Engineer: The target is a bacterial pyridoxamine 5'-phosphate oxidase N-terminal domain-containing protein.

Target sequence: MFSDEVKSYVERSVLCWLATVDAEGWPNVSPKEIFTAYDDERLIIANVASPGSVRNLLRVERACVSFIDVFVQKGFKVRGRAQLVWASDPRYRELLTPLEDMAGGKFSINGIIEVWADEVEAILAPSYRFYPETTEGEQVEGAMVAYGVRPAQR

Starting minibinder: GLEQIARELLPVVKRIWPSVEDEEFREYNKVNVDVSAEVLQEAVDNPDDKKVMAGVRVAAKAVIGMAISIVEQSGAGSEEDLAQLKKLLAMAN

Computed backbone of the complex, before any changes:
């Protein structure tokens, strides 16, 4: 399900955005900092404090997770079925380990959102499609201007 | 059924949560407990609502698992509470 490219963008992305829905179909989108591909079919997301996502997933298991490199302006979205995994689940420690490694002790993780992928779709900034000669370097430069930043170095 | 699970689980959650004394543990878990109690209370109050009860079907194992983790990690609750939660988990499977 996940190619090496998909996994690369999981690792490059600072945030993912977890979309969930309530029982009436209203969407919620919450940014998540601590997430990774557990294997070729599953994303795992640390639950730190997210009442909207938890409430929605307790009722409707459908989710969509998007992640991008905001400078390159490429990424992926993963649609699938999510479930909340708590410390009482025998699999919890196994799933938790990579998330704790990423957190570096800064946050207490209060559960895991496990997303089983049904569909993976590329996200591509329109300029790559409209202007075939567009390079990633050009997109990075444009994003740096837009964010008012430059490469971290001295 | 799912209604019975909700009716039995809600009192357990309401009993074990106030006995958690560790302030840091309470801060990090409060959201999950509050949302879980809300879901269960809605089911208890609306047992004939198909949308509400469909939500309990999705949630039951997750909410029971959360309650078990509270007992095991915080020391809150009793051996009887843990036994009841394990019984409810078996019913939800």

Analyst: All structures and outcomes here are computed predictions, not measurements.

Engineer: How does the binder change p.Gly55Leu fare?

Analyst: It ranks worse than the start, which remains the current lead. Position 55 sits in a loop, but neither design docks convincingly, so contacts offer no explanation.

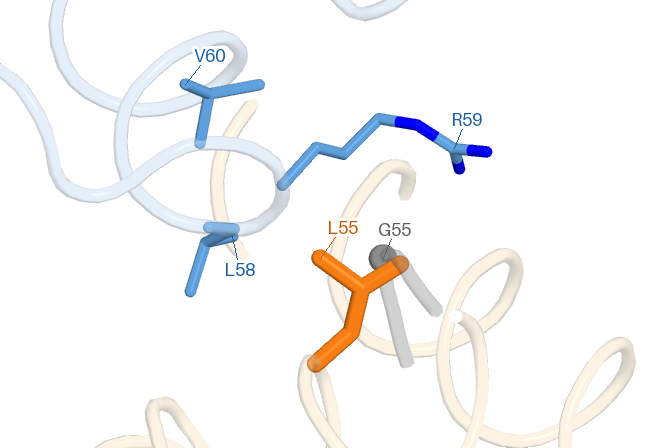
The p.Gly55Leu change, old residue gray and new orange, with target Leu58, Arg59 and Val60 in blue. The close-ups each come from a single predicted structure, whose polar contacts are dashed; only those that persist from model to model count as bonds in the text.

Engineer: And p.Ser69Arg, in helix 3?

Analyst: That also ranks worse. A long, positive side chain replaces a small hydroxyl-bearing one, but the binder's placement stays uncertain, as does the cause.

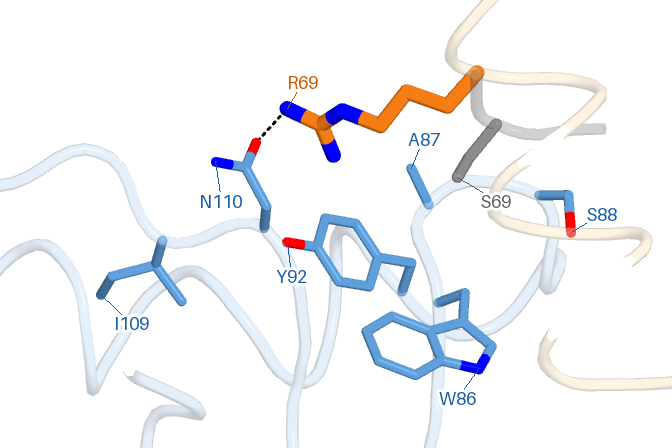
The p.Ser69Arg change with target Trp86, Ala87 and Ser88.

Engineer: What about p.Val31Asp/p.Val58Leu?

Analyst: This variant ranks far better and becomes the current lead. A credible pose emerges, with Asp31 in helix 2 against target Pro51. In helix 3, binder Leu58 rests on target Leu58, Arg59, Val60 and Glu61. Leucine's extra reach may suit that patch, though neither change can be credited alone.

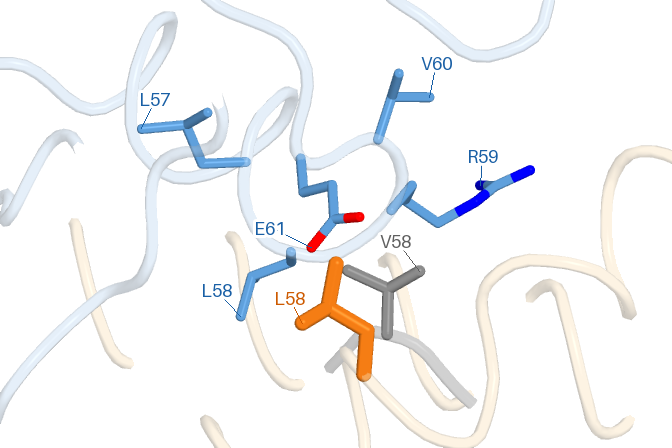
The p.Val58Leu change with target Leu57 through Glu61.

Engineer: How does p.Asp31Val/p.Met66Phe compare?

Analyst: It ranks worse. Binder position 31 still meets target Pro51, and Phe66 in helix 3 lies against target Trp86, as methionine does. Binder Asn29 and Val63 even gain packing on target Asn110 and Leu58 respectively, so the contacts don't explain the decline.

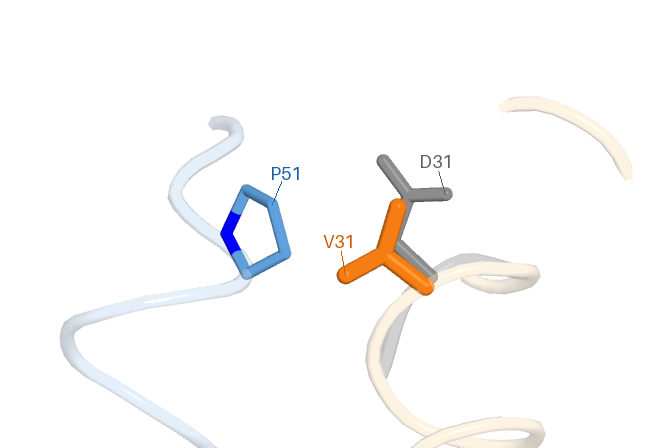
The p.Asp31Val change with target Pro51.

Engineer: What comes of p.Asn29Gln/p.Glu72Gln?

Analyst: The pair ranks better and is carried forward. In helix 2, Asn29 only grazes target Asn110, while the longer Gln29 settles against it. In helix 3, Glu72 brushes target Ser88, and the neutral Gln72 brushes Ala87 as well. Either added reach or the lost charge could help.

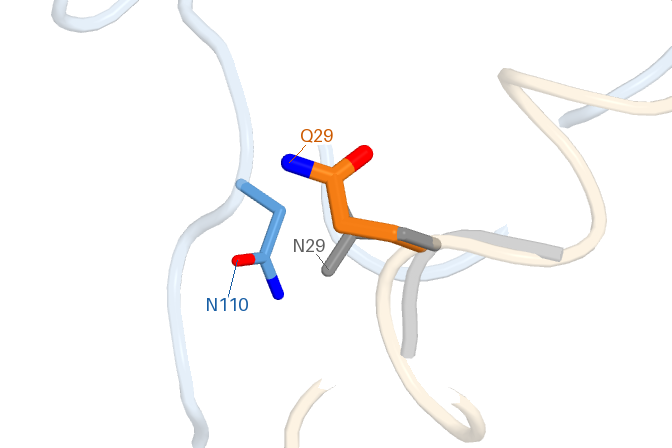
The p.Asn29Gln change with target Asn110.

Engineer: And p.Gln29Glu/p.Ala62Ser?

Analyst: It ranks far worse, and the binder shifts. Position 29 trades packing on target Asn110 for hydrogen bonds to the target backbone at Ala87 and Ser88. Ser62 in helix 3 hydrogen-bonds to target Trp86, as alanine's backbone does in the current lead. New bonds reach target Ser108 and Asn47, but binder Asn32 loses its bond to the target's Asn110 backbone, and packing on target Pro51 and Ser108 disappears. The new bonds apparently cannot make up for the old arrangement.

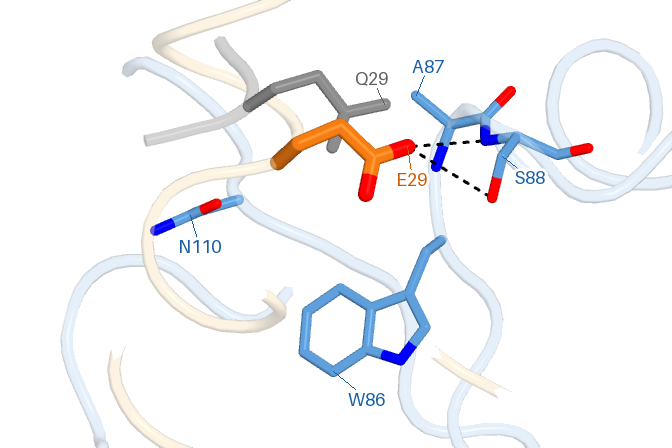
The p.Gln29Glu change with target Ala87, Ser88 and Asn110, the old binder superimposed on the new pose.

Engineer: Where does p.Glu38Thr/p.Leu58Val land?

Analyst: It ranks far worse than the current lead. Glu38 in helix 2 forms a salt bridge with target Arg55, which the short, neutral threonine hardly reaches. Binder Val58 only skims target Leu58 and Glu61, giving up leucine's broad contact. Both losses plausibly matter.

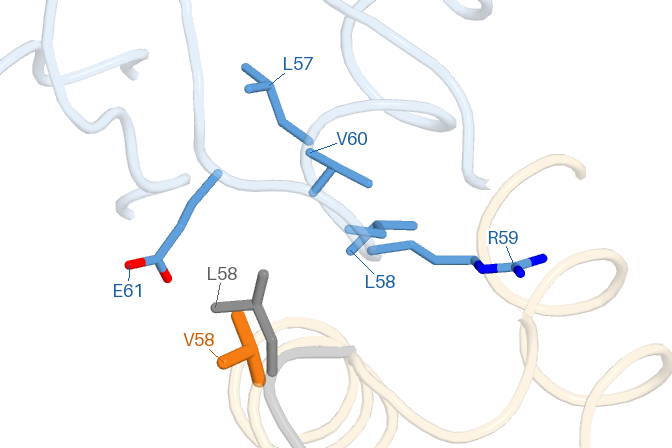
The p.Leu58Val change with target Leu57 through Glu61.

Engineer: What about p.Glu42Phe/p.Leu58Phe?

Analyst: This ranks far worse too, with no reliable placement. Phenylalanine cannot keep the salt bridge from Glu42 in helix 2 to target Arg59, and a rigid ring may fit poorly where binder Leu58 sits. The effects can't be separated.

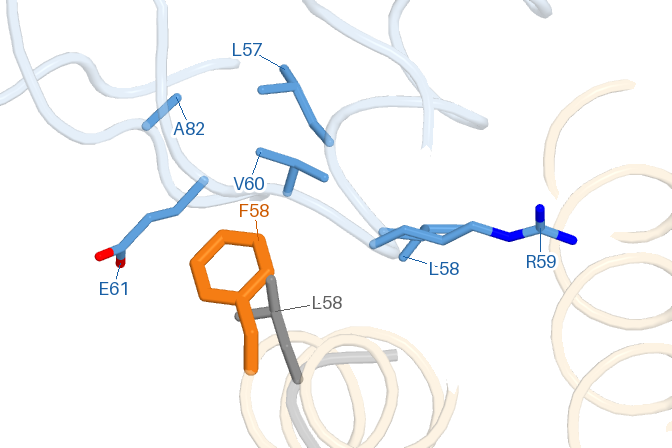
The p.Leu58Phe change with target Leu57 through Glu61 and Ala82.

Engineer: How does p.Val63Ile do?

Analyst: Isoleucine ranks worse at this helix 3 position. Its extra carbon turns a glancing contact with target Leu58 into packing, so the contacts give no clear reason. More hydrophobic contact isn't automatically an improvement.

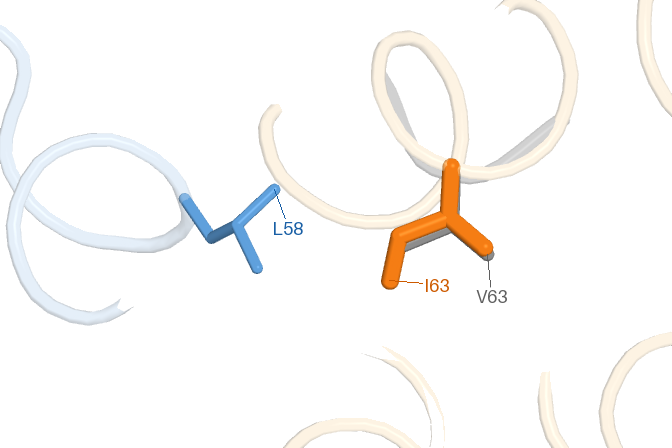
The p.Val63Ile change with target Leu58.

Engineer: And p.Val35Glu/p.Ser69Tyr?

Analyst: Together they rank far worse, and the docking becomes uncertain. Val35 in helix 2 nestles against target Pro51, Val54 and Arg55, where burying a charge would probably be costly. Binder Ser69 lies close to target Ala87 and Ser88, perhaps leaving no room for tyrosine. Either could be responsible.

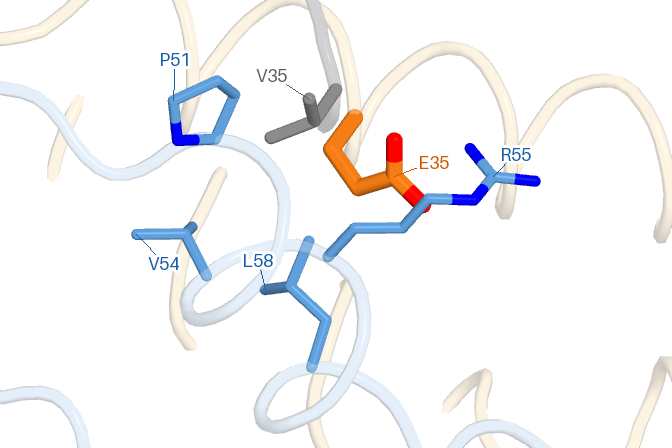
The p.Val35Glu change with target Pro51, Val54 and Arg55, the variant superimposed on the earlier pose.

Engineer: What does p.Ala59Trp give?

Analyst: A variant that ranks worse. Ala59 in helix 3 both touches target Leu58 and shares a backbone-to-backbone hydrogen bond with it. Tryptophan keeps the packing but loses the bond, and binder Leu58 no longer rests on that target residue. The bulky ring may hold the helix away.

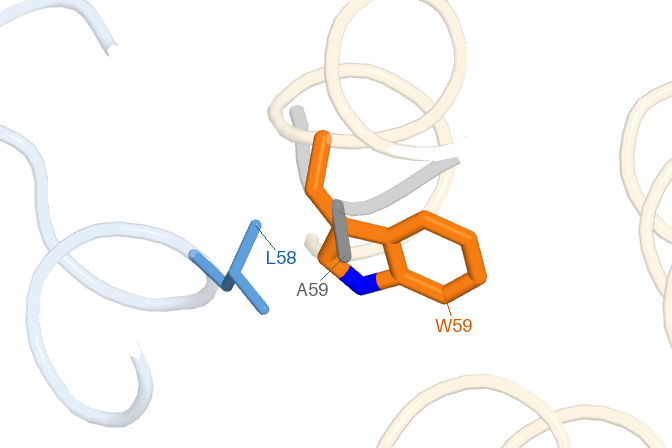
The p.Ala59Trp change with target Leu58.

Engineer: How about p.Asp31Val/p.Ala62Leu?

Analyst: That combination ranks far worse. Binder position 31 stays on target Pro51, while Leu62 packs against target Leu84 and Trp86 without alanine's backbone bond to Trp86. Despite gains at target Asn110 and Ala23, binder Val39 loses its packing on target Leu58, as does binder Leu58 on target Arg59 and Val60. Bulk at 62 may disturb those contacts, though Val31 could contribute.

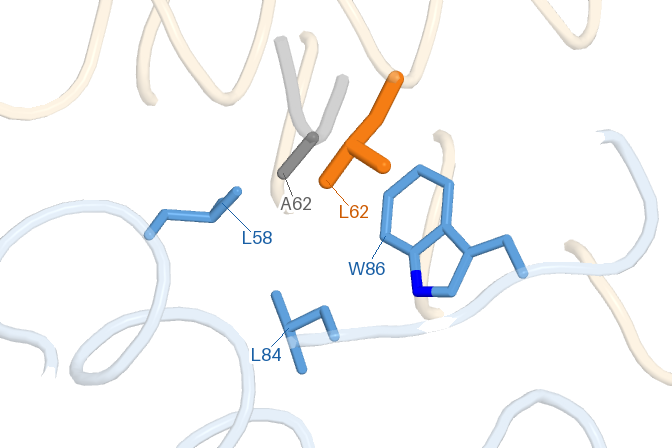
The p.Ala62Leu change with target Leu58, Leu84 and Trp86.

Engineer: And p.Asp31Ala/p.Ser69Gly?

Analyst: It ranks far worse and lacks a dependable pose. The changes trim side chains that meet target Pro51, Ala87 and Ser88, and glycine may also loosen helix 3. Their shares are unknown.

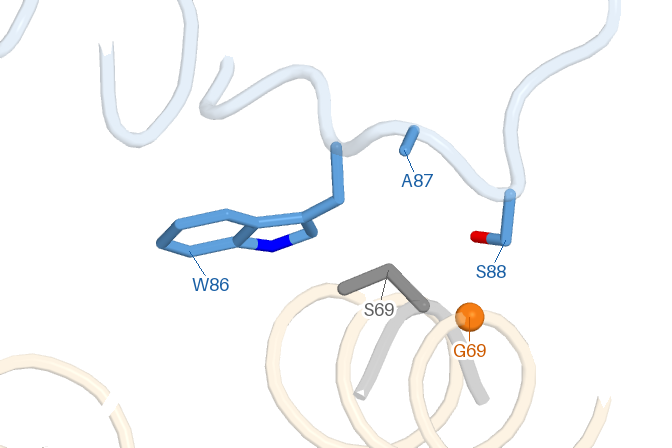
The p.Ser69Gly change with target Trp86, Ala87 and Ser88.

Engineer: What happens with p.Leu58Ala/p.Met66Val?

Analyst: The variant ranks far worse, and its pose moves. Binder Ala58 retains only target Leu58 among leucine's partners, and Val66 leaves target Trp86 for a faint touch on Ser88. Binder Ala62 gains packing on that tryptophan, but target Leu58 loses its packing with binder Val39 and its backbone bond with binder Ala59. The shorter side chains probably fill the interface too poorly.

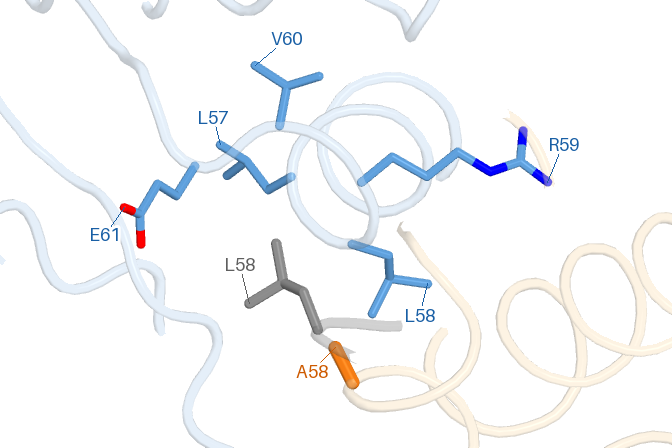
The p.Leu58Ala change with target Leu57 through Glu61.

Engineer: How does p.Tyr28Asn fare?

Analyst: It ranks better and becomes the current lead. Tyr28 in helix 2 leans on target Ser108 and Asn110. Asparagine keeps the Asn110 packing and hydrogen-bonds to target Ser108 and the Ile109 backbone, while its own backbone bonds to Asn110. Binder Gln29 swaps packing on Asn110 for a bond to its backbone. Binder Ser69 loses packing on target Ser88 but bonds to the Ala87 backbone, and binder Val39's backbone bonds to target Arg59. A compact amide seems to suit this polar edge better than a ring.

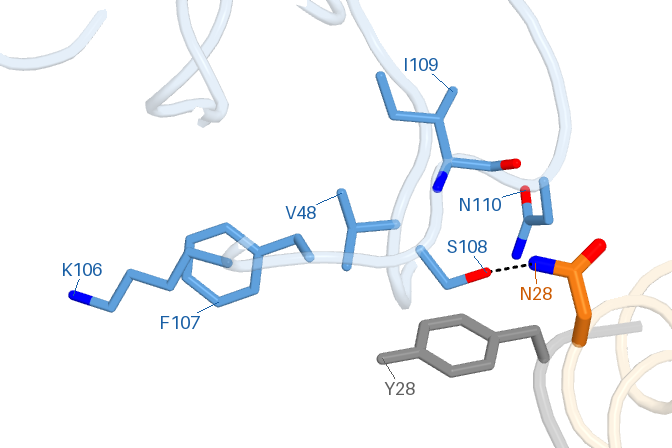
The p.Tyr28Asn change with target Ser108, Ile109 and Asn110.

Engineer: Which design is best overall?

Analyst: The one carrying p.Tyr28Asn/p.Asn29Gln/p.Val31Asp/p.Val58Leu/p.Glu72Gln. It ranks far better than the start, with a confidently predicted interface.

Its sequence: GLEQIARELLPVVKRIWPSVEDEEFRENQKDNVDVSAEVLQEAVDNPDDKKVMAGVRLAAKAVIGMAISIVQQSGAGSEEDLAQLKKLLAMAN

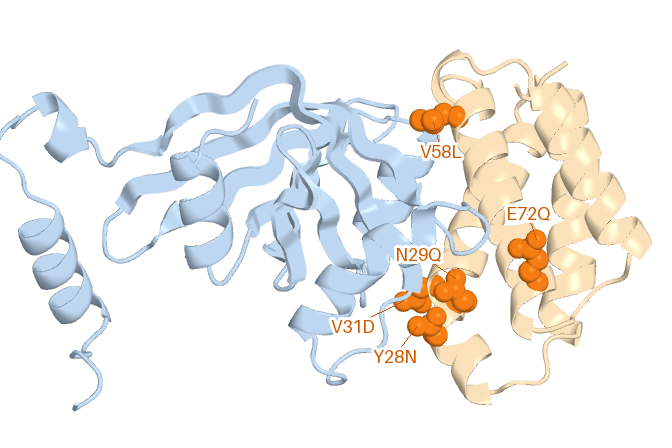
The final complex, target pale blue and binder pale orange, with side chains that differ from the start as orange spheres.

Engineer: What does this target want from a binder?

Analyst: The predictions favor nonpolar side chains of matched size on helices 2 and 3. Binder Val35, Val39 and Leu58 cover the target from Pro51 to Glu61, and binder Met66 meets target Trp86. Alongside, acidic binder Glu38 and Glu42 pair with target Arg55 and Arg59, and binder Asp31 sits on target Pro51. Amides at binder positions 28, 29 and 32 hydrogen-bond along target Ser108 to Asn110, while binder Ser69 bonds to target Ala87 and Ser88.

They also favor alanine at binder positions 59 and 62, where the backbone itself bonds to the target, and valine over isoleucine at 63. They argue against resizing binder Leu58 or Ser69, replacing Met66, charging position 35 or removing the salt bridges, although those cautions rest mostly on paired changes.